Substitutions in an antibody designed against Cas2

The target is the CRISPR-associated endoribonuclease Cas2 from Aeropyrum: MALRVVVVYDISDDGVRLRVARTLESWGLYRIQRSAFVGRMQRARMRDLARLLEGMIDPGTDTVHIIPLPSHEWERTLVLGTPWGERRVASAALLQG

The starting antibody Fv, numbered sequentially along each chain: VH: QVQLQESGPGLVKPSETLSLTCTVSGGSMIGDRWSWVRQPPGKGLEWIGYIVVQGLTKYNPSLKSRLTISVDMSKSQFSLTLSSATAADTAVYYCAREKVRYGSSRIDYWGQGTLVTVSS VL: DIVMTQSPLSLPVTPGEPASISCRSSQSLLKKNGKTYLAWYLQKPGQSPQLLIYLASNRASGVPDRFSGSGSGTDFTLKISRVEAEDVGVYYCMQSAQTPYTFGQGTRLEIK

Backbone model:
């Protein structure tokens, strides 16, 4: 089943942090905050992403959360302030009623 | 059960580039660190560096200026080049897998090693 | 770089007797996640290194229970409860707490 997956991270090494962000982009996720990405993926792909990121990070200093959501719950996301990169998330547009 | 095999020339002339390839079989390369370690004859072990499939590398600073590690997933291979070889680079070169799972890190599978001699 | 210092460098042992090898690191190998990144390897004559112990005290798969690792922070010990002829070789400790990974000088275990 396809999920909406949110990835948030705290990574101490600048080079590793940059590589993680580029990896997430190459996997079709887009940035929603400085250290947060979201995108669609199958559960098997989510597990593959987790294995991939585990090799890149330092487990003694770094943390990554990979959060699966049903897409309908993601669509209910409330966004306050200005969205990252001046783009709106779909759920924020729906709340402007 | 991962298996690793080093290949490449056993003799390299001084000032030329030392090049080795490791072929990985029996498992996926995704998620682990693919490492090179060397051992000069009669001496101890020296870690060279690793690559993660996404291209992230970590190099021993003593070698970093001459060192490149790369990966080719389509061939299940990763490679080492060390430019400007000198006699000090004569060693048995091992490729190895570092398994990283649940905060654990260990180099658990090693190739047989290949001797590279740097000599005229 | 974290310097790893082994002692003794040469260890002659009578078969059936215990053996003990020390390893000291120049800084703590304990990381914030509570894990200690110290491993022990055996390199038998003419062979590649093989993993014995990881995370200071965990035996790798297939390693006999006569091998045990202990220690904390900066001081580590590998023990062999009863040395057998097949245990001959050079033992190395290695840290993977930070890059570059570093090895001890090696301890050559030999049968008297």
């Amino acid at each position: 089943m396809a999920l909406r997956v949110v990835v948030v991270y705290d990574i101490s090494d600048d080079g590793v942090r940059l590589r993680v962000a580029r990896t997430l982009e190459s996997w079709g996720l887009y940035r929603i905050q400085r250290s947060a990405f979201v995108g669609r993926m199958q559960r098997a792909r989510m597990r593959d992403l987790a294995r991939l990121l585990e090799g890149m990070i330092d487990p003694g200093t770094d943390t990554v959360h990979i959060i699966p959501l049903p897409s309908h719950e993601w669509e209910r996301t409330l966004v306050l302030g200005t969205p990252w990169g001046e783009r709106r998330v779909a759920s924020a547009a729906l709340l402007q009623g | 059960q991962v298996q690793l095999q080093e290949s490449g020339p056993g003799l390299v002339k001084p000032s030329e580039t030392l090049s080795l390839t490791c072929t990985v079989s029996g498992g996926s390369m995704i998620g682990d660190r693919w490492s090179w370690v060397r051992q000069p004859p009669g001496k101890g072990l020296e870690w060279i560096g690793y690559i993660v499939v996404q291209g992230l590398t970590k190099y021993n600073p003593s070698l970093k200026s001459r060192l490149t590690i790369s990966v080719d997933m389509s061939k299940s291979q990763f490679s080492l080049t060390l430019s400007s070889a000198t006699a000090a680079d004569t060693a048995v070169y091992y490729c190895a897998r570092e398994k990283v799972r649940y905060g654990s890190s260990r180099i658990d599978y090693w190739g047989q090693g290949t001797l590279v001699t740097v000599s005229s | 770089d974290i310097v790893m210092t082994q002692s003794p460098l040469s260890l002659p042992v009578t078969p059936g007797e215990p053996a003990s090898i020390s390893c000291r690191s120049s800084q703590s190998l304990l990381k914030k996640n509570g894990k200690t990144y110290l491993a022990w390897y055996l390199q038998k004559p003419g062979q590649s290194p093989q993993l014995l112990i990881y995370l200071a005290s965990n035996r790798a798969s297939g390693v006999p229970d006569r091998f045990s690792g202990s220690g904390s922070g900066t001081d580590f010990t590998l023990k062999i409860s009863r040395v057998e002829a097949e245990d001959v070789g050079v033992y190395y400790c290695m840290q993977s707490a930070q890059t570059p990974y570093t090895f001890g000088q090696g301890t050559r275990l030999e049968i008297k």

All structures and outcomes here are model predictions, and none has been checked by experiment.

What happens with heavy I to L at position 30, heavy G to R at position 55 and light K to R at position 31? Heavy I30 rests against target L52, heavy G55 grazes target R19, and light K31 forms a salt bridge with target D58. The prediction hardly moves, so the parent sequence stays. Heavy L30 adds contacts with target D48 and R51, but heavy Q54 loses a backbone hydrogen bond to target R19, perhaps cancelling the gain.

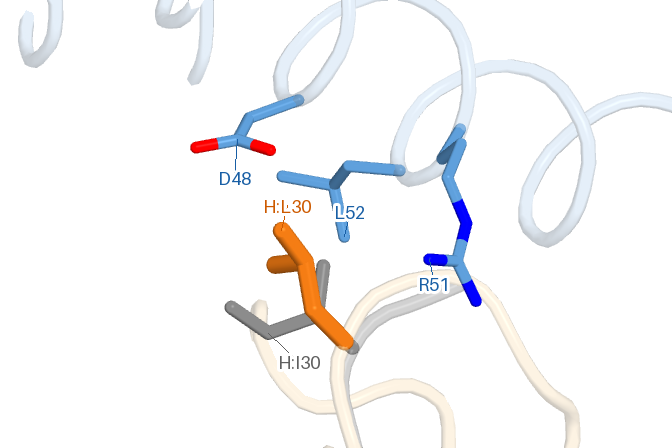
Heavy I to L at position 30, with the old side chain gray, the new one orange, and target D48, R51 and L52 blue. These views use one predicted model apiece and draw its polar contacts as dashes; some don't hold up in repeat predictions, and the text doesn't count them.

What about heavy V to I at position 52, heavy R to K at position 101 and light N to Y at position 33? The original residues meet target G55, R51 and, faintly, P59 and G60, respectively. This mutant is predicted to bind far worse. It has no reliable placement on Cas2, so contacts cannot identify the cause.

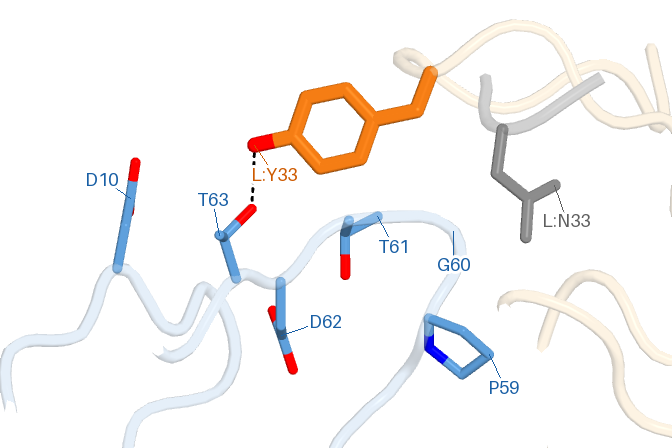
Light N to Y at position 33, with target P59, G60 and T61.

Does heavy G to S at position 55 make anything of the glycine's slight contact with target R19? The mutant comes out about level and is not kept. Heavy S55 touches target M56 and makes a backbone hydrogen bond to target R19 while heavy Q54 loses its own, apparently an even trade.

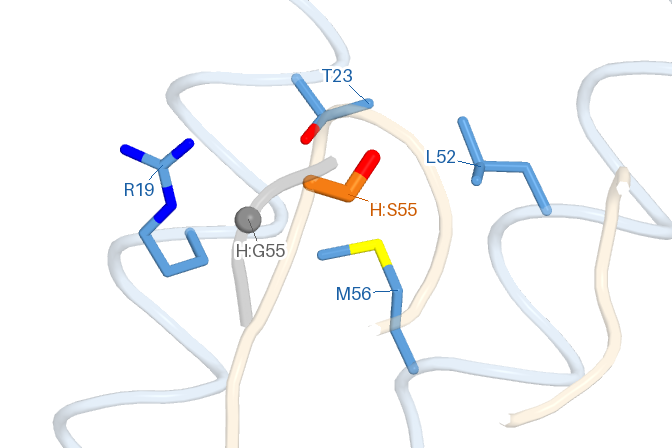
Heavy G to S at position 55, with target R19, T23, L52 and M56.

How does heavy G to R at position 55, beside that same target R19, fare alone? The modelled interaction is essentially unchanged, and the parent sequence stands. The two arginines bring positive charges together, seemingly at little cost.

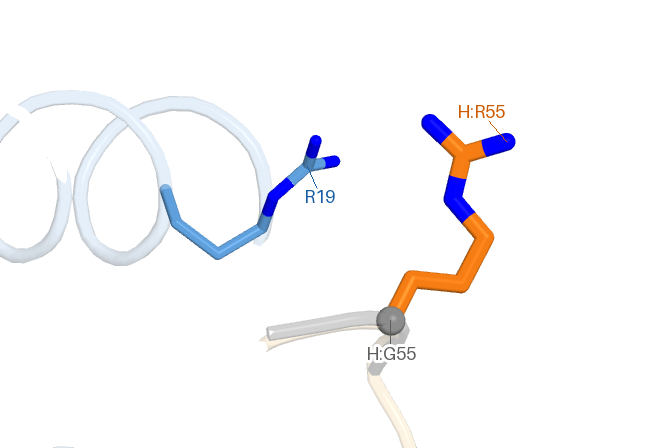
Heavy G to R at position 55, with target R19.

What follows from heavy G to R at position 31, where the glycine brushes target R51, L52 and G55? The mutant falls far behind in the prediction. No convincing complex forms, possibly because arginine is too large for the space, with repulsion from target R51 adding to the trouble.

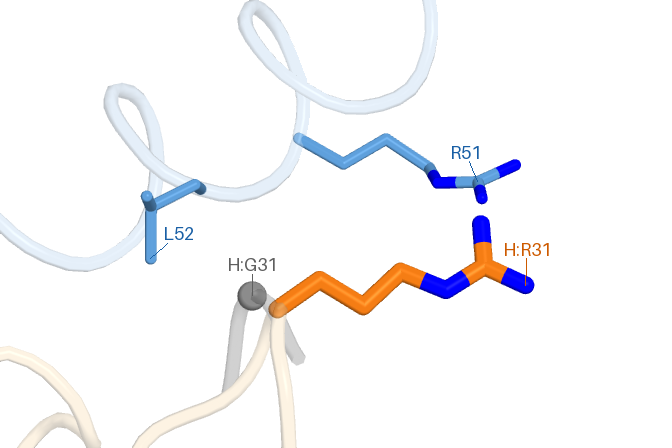
Heavy G to R at position 31, with target R51 and L52.

What if heavy G to R at position 55 and light K to R at position 31 join heavy E to L at position 98? The glycine skims target R19, the lysine pairs with target D58, and the glutamate has no lasting target contact. This mutant is predicted to bind better and becomes the parent sequence. Light R31 keeps the salt bridge, heavy V52 gains contact with target M56, and heavy L98 stays off the target. An indirect effect of L98 is plausible, since the other two substitutions appear in neutral mutants, but nothing isolates it.

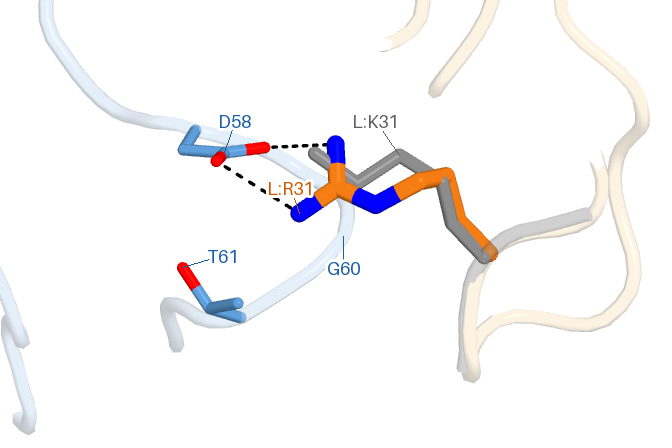
Light K to R at position 31, with target D58, G60 and T61.

How does light R to H at position 31 play out, given that the arginine pairs with target D58 and lies against G60? The modelled interaction gets much weaker, with no dependable binding arrangement. Histidine is shorter and mostly neutral, so it probably cannot supply the salt bridge that both lysine and arginine make.

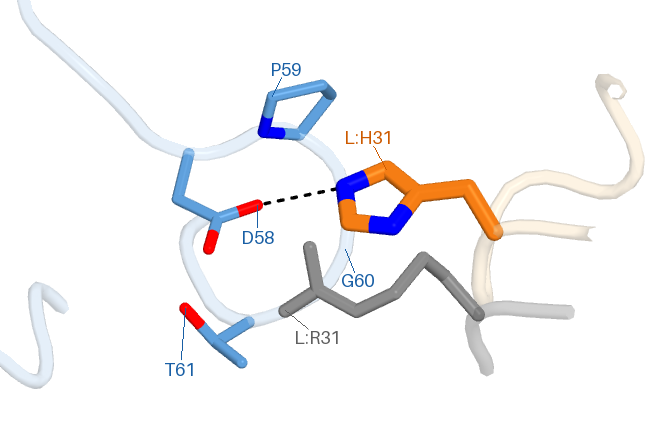
Light R to H at position 31, with target D58, P59, G60 and T61.

What does a charge reversal, heavy R to E at position 101, do? In the parent sequence, this arginine sits against positively charged target R51 and forms a salt bridge with target E54. The mutant is inferior by the score. Heavy E101 only grazes target E54, and light N33 loses a hydrogen bond to target P59. The salt bridge seems worth more than relief from the like charge.

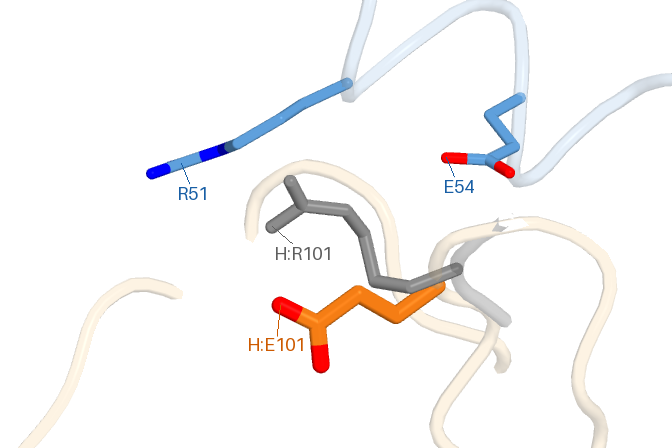
Heavy R to E at position 101, with target R51 and E54.

What comes of heavy G to V at position 31, heavy L to M at position 56 and light K to H at position 32? Heavy G31 skims target R51, L52 and G55, heavy L56 nestles against target V16 and M56, and light K32 just reaches target G60. Predicted binding is far worse, and the antibody's placement is uncertain. Crowding at heavy position 31 would fit the arginine result, though any of the three could contribute.

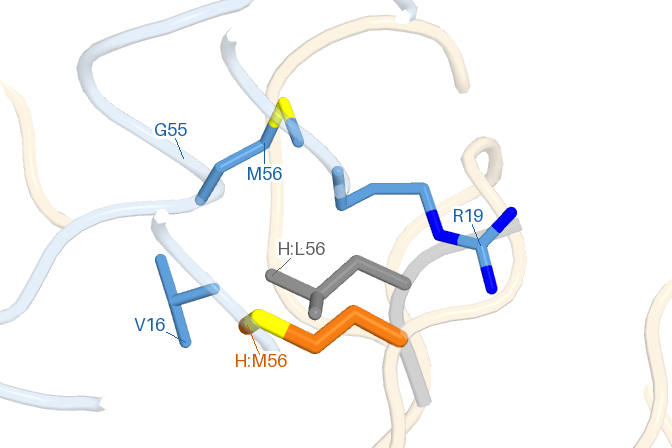
Heavy L to M at position 56, with target V16, R19, G55 and M56.

And heavy D to W at position 32, where the aspartate lightly touches target R51? This mutant comes out far behind in the prediction. The tryptophan finds no stable partner, heavy V52 parts from target M56, and heavy R101 loses its salt bridge. Added bulk or the missing negative charge may unsettle neighbouring loops.

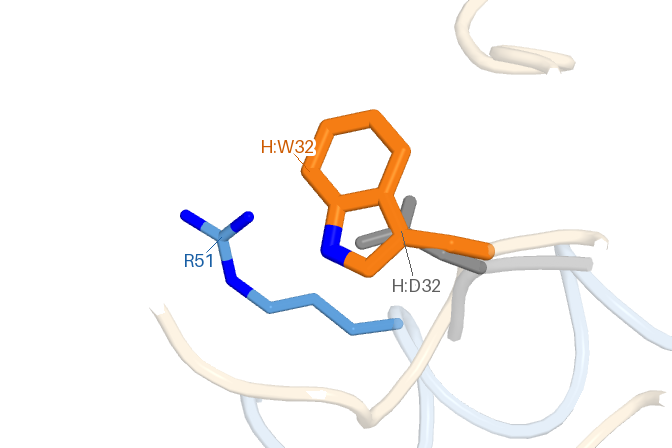
Heavy D to W at position 32, with target R51.

How do heavy G to L at position 31, heavy R to H at position 33 and light K to R at position 32 fare together? Heavy R33 hydrogen bonds to the backbone of target G55 and I57, while the glycine and lysine make only glancing contacts. The mutant is greatly inferior by the score and has no trustworthy docked structure. Histidine may fall short of that backbone, but its effect cannot be separated from the others.

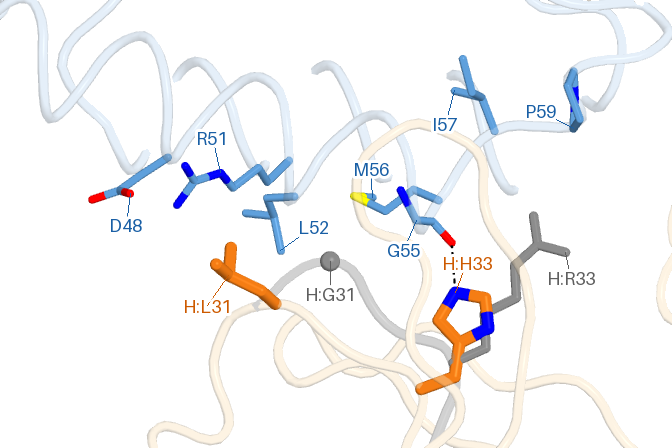
Heavy R to H at position 33 and G to L at position 31, with target R51, L52, G55 and I57.

Does light Y to T at position 37 matter, when the tyrosine only brushes target P59? The modelled interaction gets weaker. Threonine makes no persistent target contact. The ring may support nearby loops, but the contacts explain little.

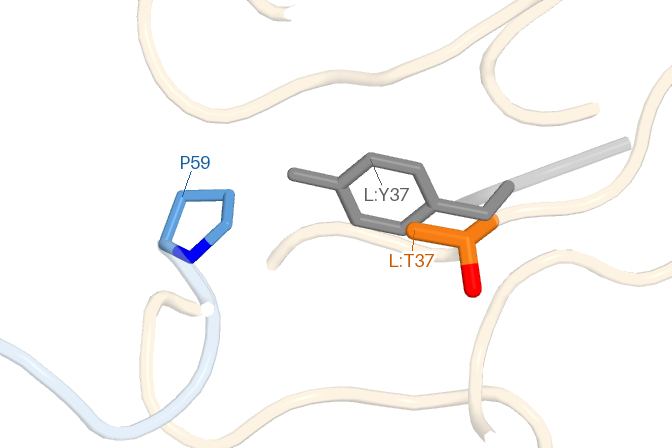
Light Y to T at position 37, with target P59.

What does heavy G to L at position 31 do by itself, next to target R51, L52 and G55? It is predicted to bind far worse, with no settled position on the target. An uncharged side chain is thus enough to do the damage. Since arginine and the valine combination also fare badly, this spot probably needs glycine's small size or backbone freedom.

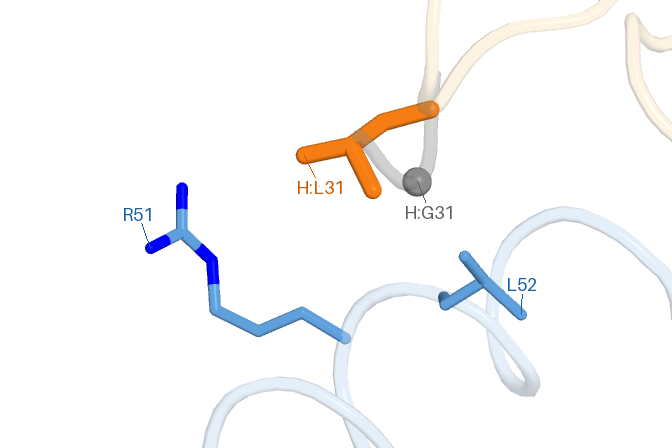
Heavy G to L at position 31, with target R51 and L52.

What about heavy Q to D at position 54, where the glutamine leans on target T23 and L52? The mutant comes out ahead in the prediction and becomes the parent sequence. Heavy D54 gives up target L52 but hydrogen bonds to T23. A short carboxylate is a good acceptor for a threonine hydroxyl, which may explain the gain.

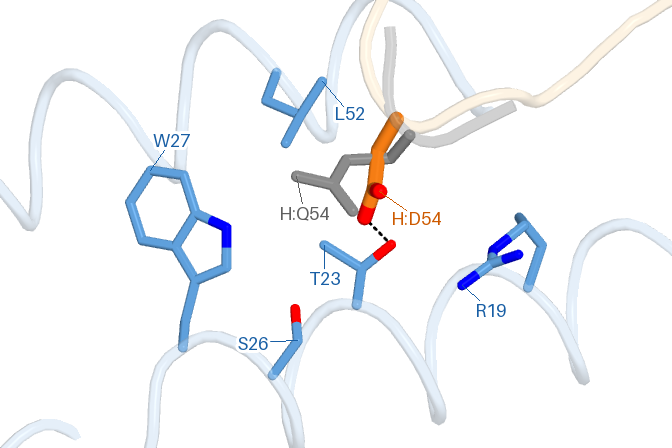
Heavy Q to D at position 54, with target R19, T23 and L52.

What is the effect of heavy V to I at position 53, where the valine has no consistent target contact? The modelled interaction gets stronger, and the substitution is kept. Heavy I53 reaches target L52, and heavy I30 meets target D48. Heavy R55 leaves target R19 to lie against T23 and hydrogen bond to S26. The extra carbon likely fills a hydrophobic gap and shifts the loop.

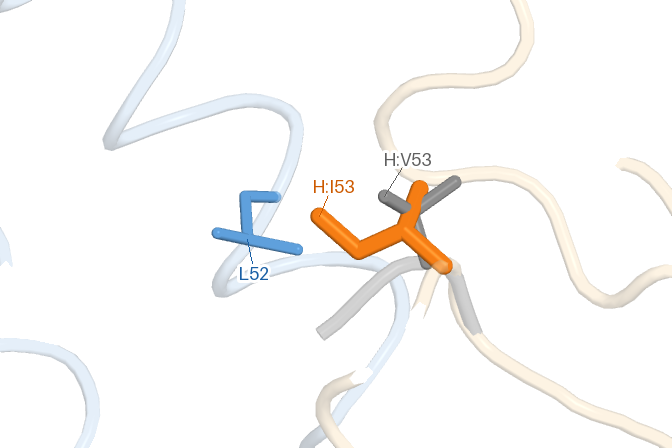
Heavy V to I at position 53, with target L52.

That mutant is the best design overall: VH: QVQLQESGPGLVKPSETLSLTCTVSGGSMIGDRWSWVRQPPGKGLEWIGYIVIDRLTKYNPSLKSRLTISVDMSKSQFSLTLSSATAADTAVYYCARLKVRYGSSRIDYWGQGTLVTVSS VL: DIVMTQSPLSLPVTPGEPASISCRSSQSLLRKNGKTYLAWYLQKPGQSPQLLIYLASNRASGVPDRFSGSGSGTDFTLKISRVEAEDVGVYYCMQSAQTPYTFGQGTRLEIK

It carries heavy I53, D54, R55 and L98 with light R31. Its interface is modelled with confidence, and it is predicted to bind far better than the starting antibody.

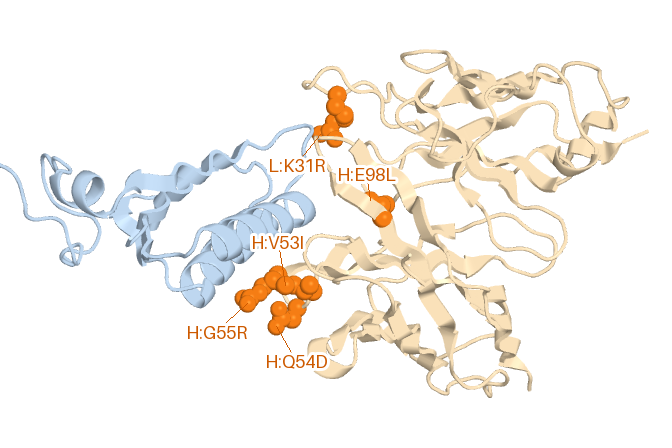
The final complex, with Cas2 pale blue, the antibody pale orange, and side chains that differ from the start as orange spheres.

Against this target, the predictions favor a hydrophobic centre, with heavy I30, V52, I53 and L56 covering target W27, L52, M56 and V16. Around it they favor matched charges: heavy K58 with target D13, heavy R101 with target E54, heavy D32 with target R51, and lysine or arginine at light position 31 with target D58. Heavy R33 and light N33 hold the target backbone. Heavy position 55 accepts varied side chains, with arginine able to reach target S26. Aspartate is preferred to glutamine at heavy position 54, although its bond to target T23 is not evident in the final complex. The substitutions to avoid are those that put anything larger than glycine at heavy position 31, tryptophan at heavy 32, a negative charge at heavy 101, histidine at light 31, or threonine at light 37.